User: What is the target?

Model: It is a prolyl 4-hydroxylase alpha subunit-like protein of the 2OG-Fe(II) oxygenase family, from Burkholderiales, possibly just one domain. All structures and outcomes here are computed, not measured, and real binding may differ.

User: The target sequence is: MASTDHLIDTLADQGWVVCDNTIDATLRRHLYTQSTEAWATGAFQQAGIGRGATHILNTTIRGDTIFWIEPAQAFGASSDFLLWASGLRHELNRLLYTGLNSTEFHFARYPAGQGYKKHLDQHKDQRHRQISLVLYLNSDWIEADGGELCLYAAQDESQEIQRILPQPGRLVLFRSDLFPHEVLPCAQTRWSLTGWFRTDMAG

The starting nanobody, numbered sequentially, is: QVQLVESGGGLVQPRGSLRLSCAASGFSIGKFMMSWYRQAPGKEREMVSTISGNGGNTNYSDSVKGRFTISRDNAKNTVYLHMNSLKPEDTAVYYCNANLAANIPWGQGTQVTVSS

A model of the two together, with the target as the first chain:
Amino acid sequence: MASTDHLIDTLADQGWVVCDNTIDATLRRHLYTQSTEAWATGAFQQAGIGRGATHILNTTIRGDTIFWIEPAQAFGASSDFLLWASGLRHELNRLLYTGLNSTEFHFARYPAGQGYKKHLDQHKDQRHRQISLVLYLNSDWIEADGGELCLYAAQDESQEIQRILPQPGRLVLFRSDLFPHEVLPCAQTRWSLTGWFRTDMAG
Amino acid sequence: QVQLVESGGGLVQPRGSLRLSCAASGFSIGKFMMSWYRQAPGKEREMVSTISGNGGNTNYSDSVKGRFTISRDNAKNTVYLHMNSLKPEDTAVYYCNANLAANIPWGQGTQVTVSS
């Protein structure tokens, strides 16, 4: 695993970062295999929107299926990823004065033609999700395949600030409370590992 | 101790100007994106402007774009909000923050009141 110092510095500077050399190709490939095997067994479920009483399924808004990586049952590549993420959480807390005390991650699958409409990852009444993470797992991806992650300005959600192609092994982090974003429709099945660094406190 | 102290607010006439300051102590702002927020009575706190750690990127909400300018002086560990063409709807308590999780407490803010 590469050093995370530059990743953390960039995140502090602008609130989002894209890195292409943090997760090695072997770990990416093994995560991809775990994800596709879990899907083949029917372990994925339709992803919803909202929380608690407002939780709904609406594929015109969110078109992925997901499989949660439970820490107590994690194995192989999932366990290796969670260990790396725990180390990153420690460094984020030390260097950025964050109070991150937990994580949650899942595999995500978008079939061709599907995406996810513009949203924020953090509800304004509940601020448990602090930093969003996406790791792209596909072995290849070209511009014509689409499926881009589009980030929008925190103060002006009509202003696109970044369009990120889901290149193999690309890692994206962004402040969950700041950047509206969407996933554009893809031309092939898009596989990723997605999740959050969290603060599980009321304050 | 990590602390942010806002100042520079006051009572102004419509179309007036103010310059707000946010002085940080206990940490260096030099690496961090910084933001100004405001909170009107009975309303939720809203972000009005951000500035990147190096100062190269600034962003504004539609309600203040063209009228407010965010800046920073990392050597003075301070962020500024220059407010021009003030309107009654700009009346609020203004806060700055580093947009970090729970570790940087909000300051007391500084009151801006624009007479109607």
């Amino acid at each position: 695993m590469a050093s995370t110092d530059h990743l953390i510095d960039t995140l502090a500077d602008q609130g989002w970062v894209v890195c292409d050399n943090t997760i090695d190709a072997t770990l990416r490939r093994h995560l991809y295999t775990q994800s596709t095997e879990a899907w083949a067994t029917g372990a994925f479920q339709q992803a919803g929107i909202g929380r608690g009483a407002t939780h709904i399924l609406n594929t015109t808004i969110r078109g992925d299926t997901i499989f949660w990586i439970e820490p107590a049952q994690a194995f192989g590549a999932s366990s290796d990823f969670l260990l790396w993420a725990s180390g990153l959480r420690h460094e984020l807390n030390r260097l950025l004065y964050t109070g991150l005390n937990s994580t949650e991650f899942h595999f995500a699958r978008y079939p061709a033609g599907q995406g996810y409409k513009k949203h924020l990852d953090q509800h304004k009444d509940q601020r448990h999700r602090q930093i969003s993470l996406v790791l792209y797992l596909n072995s290849d991806w070209i511009e014509a395949d689409g499926g881009e992650l589009c980030l929008y300005a925190a103060q002006d959600e009509s202003q696109e600030i970044q369009r990120i192609l889901p290149q193999p092994g690309r890692l994206v982090l962004f402040r969950s409370d700041l950047f509206p974003h969407e996933v554009l429709p893809c031309a092939q099945t898009r596989w990723s590992l997605t999740g959050w660094f969290r603060t599980d406190m009321a304050g | 101790q990590v602390q942010l102290v806002e100042s520079g607010g006051g009572l102004v006439q419509p179309r007036g100007s103010l310059r707000l300051s946010c002085a940080a102590s206990g940490f260096s702002i030099g690496k961090f994106m910084m933001s100004w927020y405001r909170q009107a009575p009975g309303k939720e706190r809203e972000m009005v402007s951000t500035i990147s750690g190096n100062g190269g990127n600034t962003n504004y909400s539609d309600s203040v774009k063209g009228r407010f300018t965010i800046s920073r002086d990392n050597a003075k560990n301070t962020v500024y909000l220059h407010m021009n063409s003030l309107k009654p709807e700009d009346t609020a308590v203004y806060y700055c923050n580093a947009n970090l999780a729970a570790n940087i407490p909000w300051g007391q803010g500084t009151q801006v009141t624009v007479s109607s």

Where does it sit?

Model: It covers the target's helical residues D9 and A12 to Q14, the stretch from L95 to G99, a loop around Q155, and a patch including R175 and L178.

User: Is A98L, in CDR3, a favourable mutation?

Model: Yes, it is predicted to be favourable and becomes the incumbent. Alanine makes no steady contact, whereas L98 hydrogen-bonds through its backbone to target R175. Binder N99 trades packing on target L178 for a hydrogen bond to D177, and binder I104 settles against target Y97. Leucine may help by reshaping the loop.

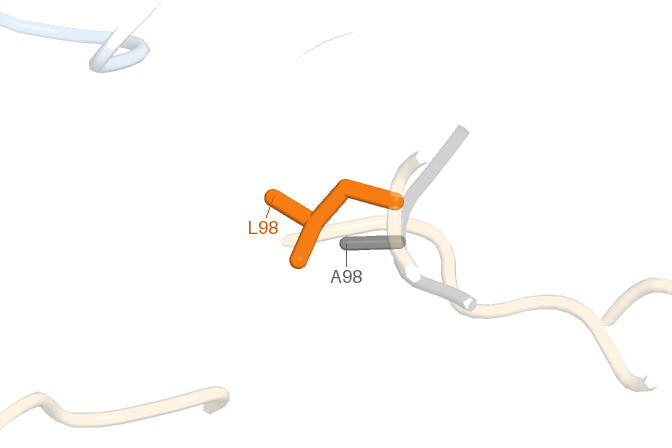
A98L, with no target residue near enough to draw; close-ups show old side chains gray, new ones orange and target residues blue. In every panel, a dashed line is a polar contact in that particular model; the text follows the consensus of the predictions, so the two can differ.

User: Is the effect of S52I with A102N on affinity positive, negative or null?

Model: Negative, in the prediction. In CDR2, I52 packs against target Q14, where serine only grazed D13. In CDR3, however, N102 lacks alanine's backbone hydrogen bond with target Y97. That loss may matter, though neither mutation is tested alone.

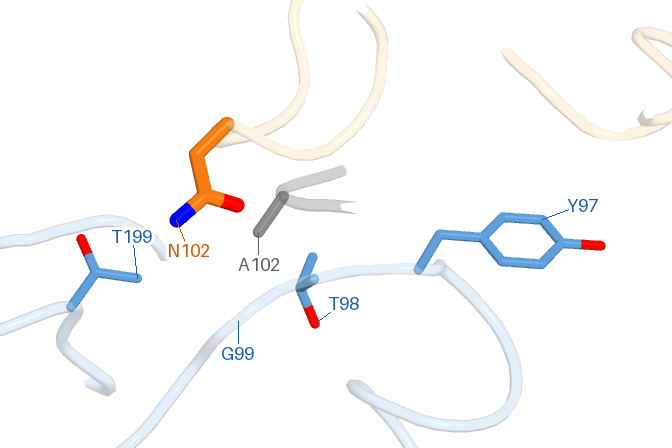
A102N beside target Y97, T98 and G99.

User: Can the N59T, N103R mutant out-bind the incumbent?

Model: Yes, it is expected to, and both mutations carry forward. In CDR2, T59 packs on target Q155, where asparagine only brushed A153 and A154. In CDR3, R103 keeps the backbone bond with target Y97 and adds packing along Y97, T98 and G99, as its long side chain allows. This pairing cannot apportion the credit.

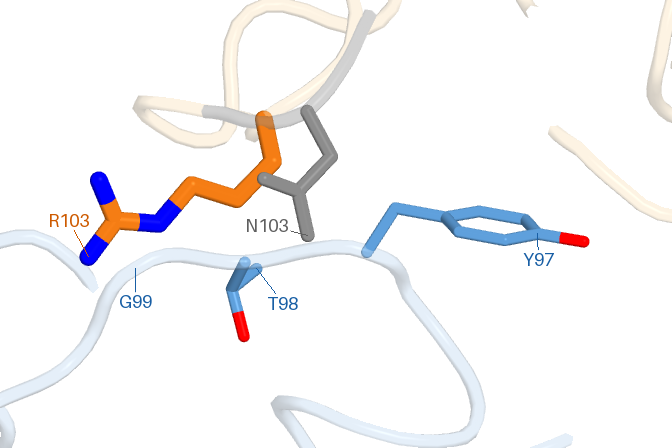
N103R beside target Y97, T98 and G99.

User: Is N54E, in CDR2, favourable?

Model: No, it is modelled as unfavourable. The backbone still hydrogen-bonds to target D13, but glutamate presses a negative charge against that aspartate. Repulsion probably outweighs the added packing.

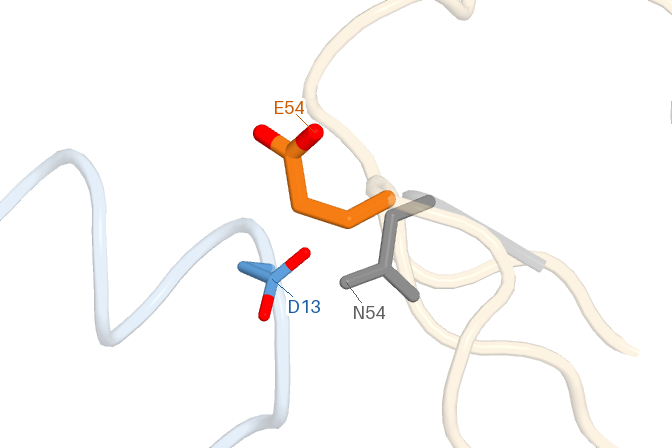
N54E beside target D13.

User: What effect do N99L and I104Q, both in CDR3, have on affinity?

Model: A strongly negative one is predicted. Where N99 only grazed target R175 and D177, leucine gains a backbone bond to R175 and packs on L178. But Q104 gives up isoleucine's packing on target Y97, binder L98 loses its R175 bond, and binder F32 leaves target A12. Either mutation could be responsible.

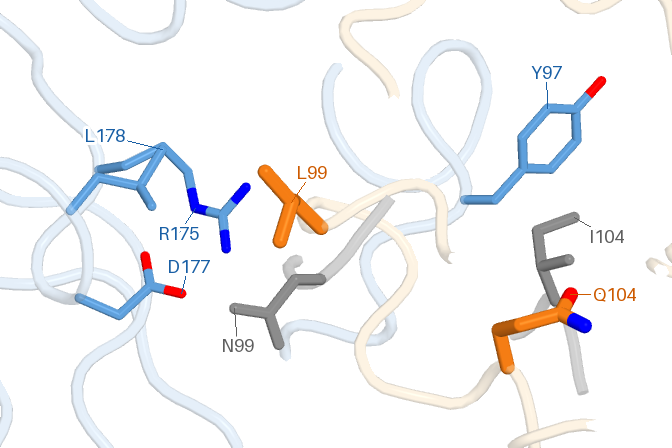
N99L and I104Q with target Y97, R175, D177 and L178.

User: Can the R103N mutant out-bind the incumbent?

Model: No, it is computed to fall short. Asparagine retains the backbone bond with target Y97 but loses the packing from Y97 to G99. This reversal suggests that arginine contributes in its own right.

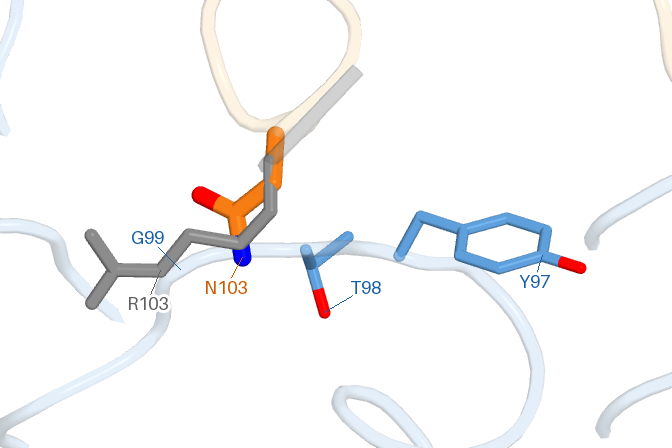
R103N beside target Y97, T98 and G99.

User: Is F32L with N99L a favourable change?

Model: No, the prediction is very unfavourable. In CDR1, F32 packs on target A12, L96 and Y97, while the smaller leucine keeps only Y97. L99 again contacts target R175 and L178 as binder L98 loses its R175 bond. The two effects cannot be separated.

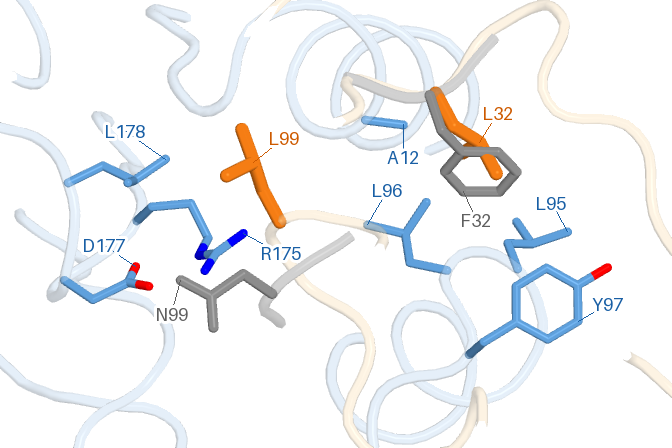
F32L and N99L with target A12, L96, Y97, R175 and L178.

User: Is the effect of F32N with R103D positive, negative or null?

Model: Strongly negative, by the model. The mutant cannot be placed reliably on the target, so its contacts are unknown. Both mutations shorten side chains that packed on target Y97, a plausible cause.

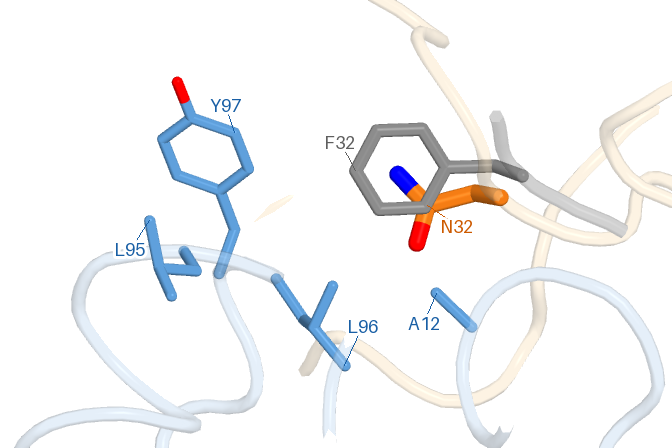
F32N with target A12, L95, L96 and Y97.

User: Can R103D alone out-bind the incumbent?

Model: No, weaker binding is expected. Aspartate only skims target Y97 to G99, losing both the packing and the backbone bond. Elsewhere, the salt bridge from binder E44 to target R127 disappears. Since neutral asparagine also loses, length may matter as well as charge.

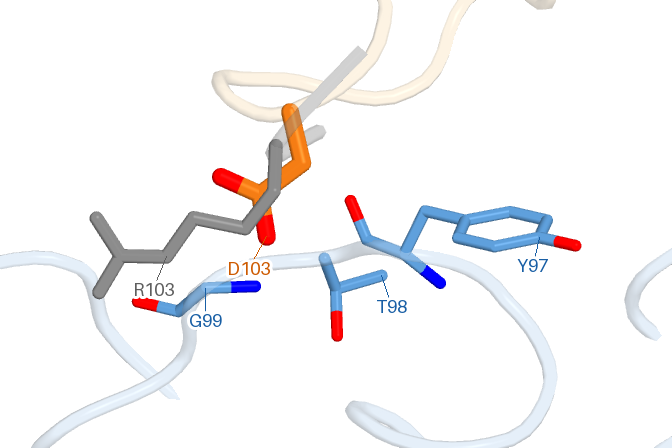
R103D beside target Y97, T98 and G99.

User: Is K31Q, in CDR1, favourable?

Model: No, it is predicted to be very unfavourable. The backbone bond with target D13 survives, but neutral glutamine cannot replace lysine's salt bridge with D9. This acidic helix appears to prefer a positive partner.

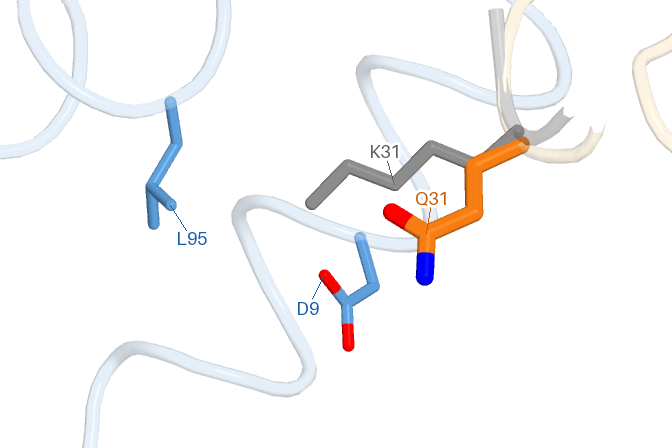
K31Q with target D9 and L95.

User: What is the effect of F32V on affinity?

Model: The computed effect is strongly negative. Valine merely grazes target A12, where the ring spanned A12, L96 and Y97, and binder K31 loses its salt bridge. Valine is also hydrophobic, so size or ring shape probably matters.

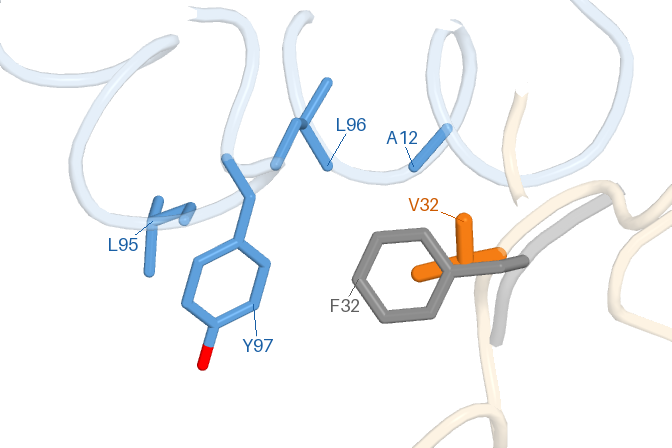
F32V with target A12, L95, L96 and Y97.

User: Can the F32L, L98A mutant out-bind the incumbent?

Model: No, it is expected to fall far short. L32 makes only glancing contact with target A12 and L96, and A98 loses the backbone bond to target R175. New contacts with target D13 and Q155 apparently cannot compensate, though the blame cannot be divided.

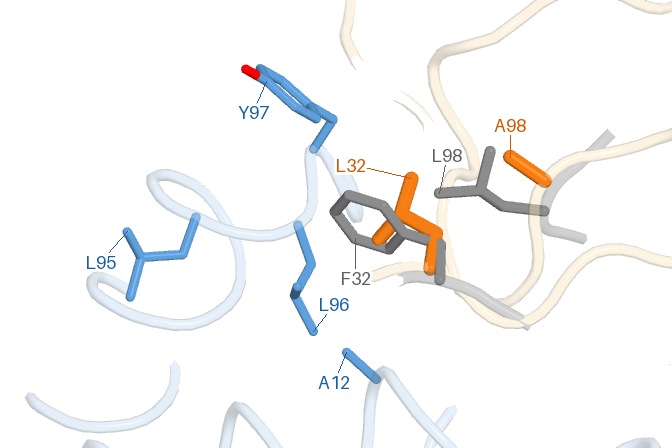
F32L and L98A with target A12, L95, L96 and Y97.

User: Is L100N, in CDR3, favourable?

Model: Yes, it is modelled as favourable and joins the incumbent. Leucine packs on target L96, T98 and R175, yet asparagine has no steady contact. Binder T59 gains a hydrogen bond to target Q155, but that bond also appears in losing mutants. The contacts do not explain this gain.

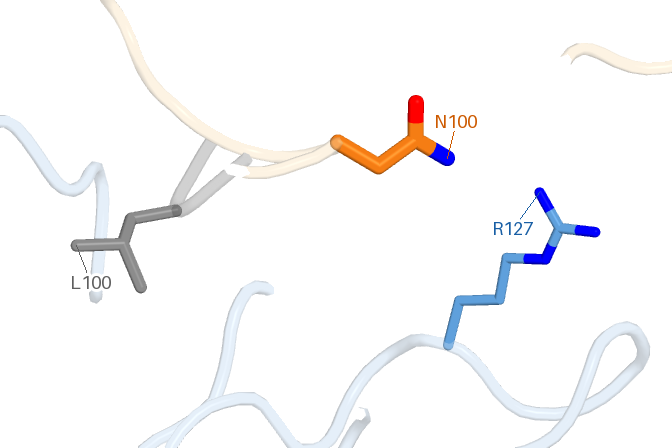
L100N with target R127, the old binder overlaid on the new pose.

User: On this incumbent, is the effect of R103N positive, negative or null?

Model: Negative, the model predicts. Asparagine keeps the backbone bond with target Y97 and adds a hydrogen bond to the backbone of T98. That seems a poor trade for arginine's broad packing.

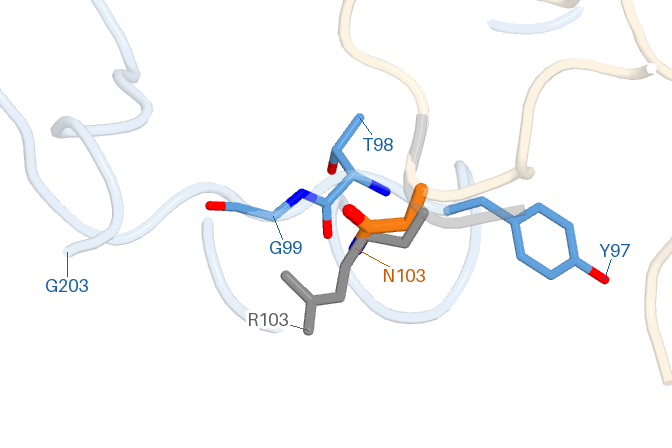
R103N with target Y97, T98, G99 and G203.

User: Can the I104S mutant out-bind the incumbent?

Model: No, it is computed to fall short. Serine exchanges packing on target Y97 for a hydrogen bond to its backbone, and neighbouring binder R103 loses both its bond and its packing with Y97. Isoleucine's nonpolar bulk may hold this end of CDR3 in place.

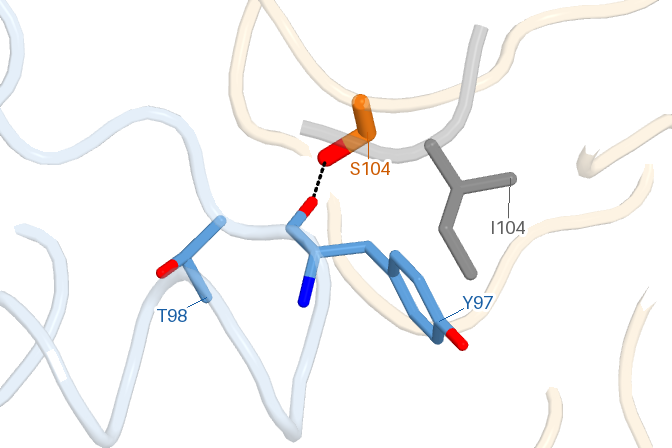
I104S with target Y97 and T98, the old binder overlaid on the new pose.

User: Is T50F, in CDR2, favourable?

Model: No, it is predicted to be very unfavourable. Threonine only brushes target Q155, while phenylalanine packs on A154. That added contact does not explain the drop, though the ring may be too bulky here.

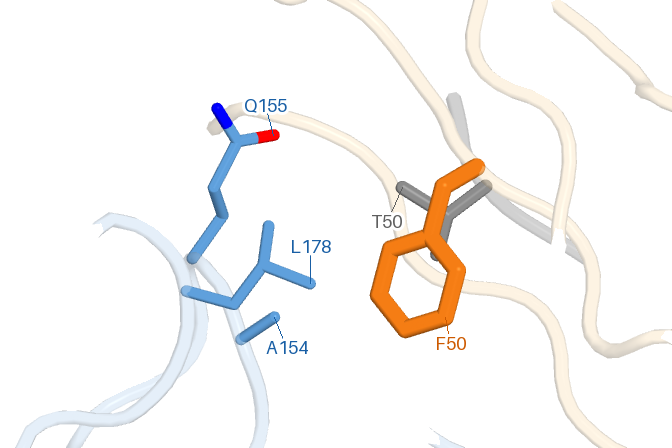
T50F with target A154, Q155 and L178.

User: Which design is best overall?

Model: The one carrying N59T, A98L, L100N and N103R. It is predicted to bind far better than the start, with a confidently modelled interface.

Its sequence is: QVQLVESGGGLVQPRGSLRLSCAASGFSIGKFMMSWYRQAPGKEREMVSTISGNGGNTTYSDSVKGRFTISRDNAKNTVYLHMNSLKPEDTAVYYCNLNNAARIPWGQGTQVTVSS

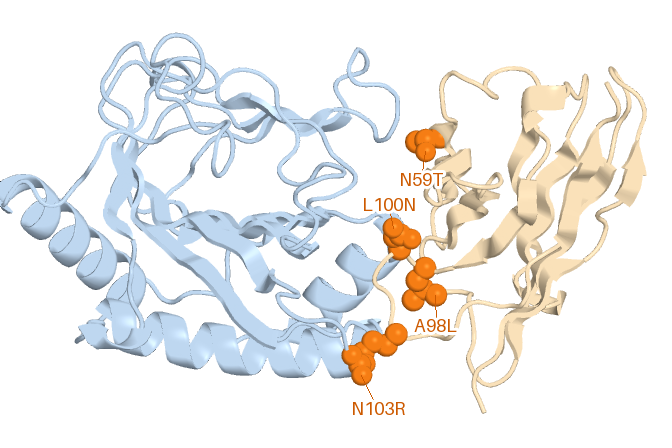
The final complex, target pale blue and binder pale orange, with side chains that differ from the start as orange spheres.

User: What does this target want from a binder?

Model: The predictions favour broad packing around target Y97: a large aromatic at binder position 32, long arginine at 103 and nonpolar isoleucine at 104. They also favour leucine at 98, which packs on Y97 in the final model, and asparagine over leucine at 100, for unclear reasons.

Along the target's acidic helix, binder positions 31, 33, 53 and 54 supply backbone hydrogen bonds to A12 and D13. Lysine is preferred at 31, although its D9 salt bridge is absent from the final model. Binder T59 meets target Q155, but its benefit is never isolated.

The predictions argue against shrinking binder residues 32, 103 or 104, placing an acid at 54 beside target D13, or putting a bulky ring at 50. At 103 and 104, a new hydrogen bond is not expected to repay lost packing.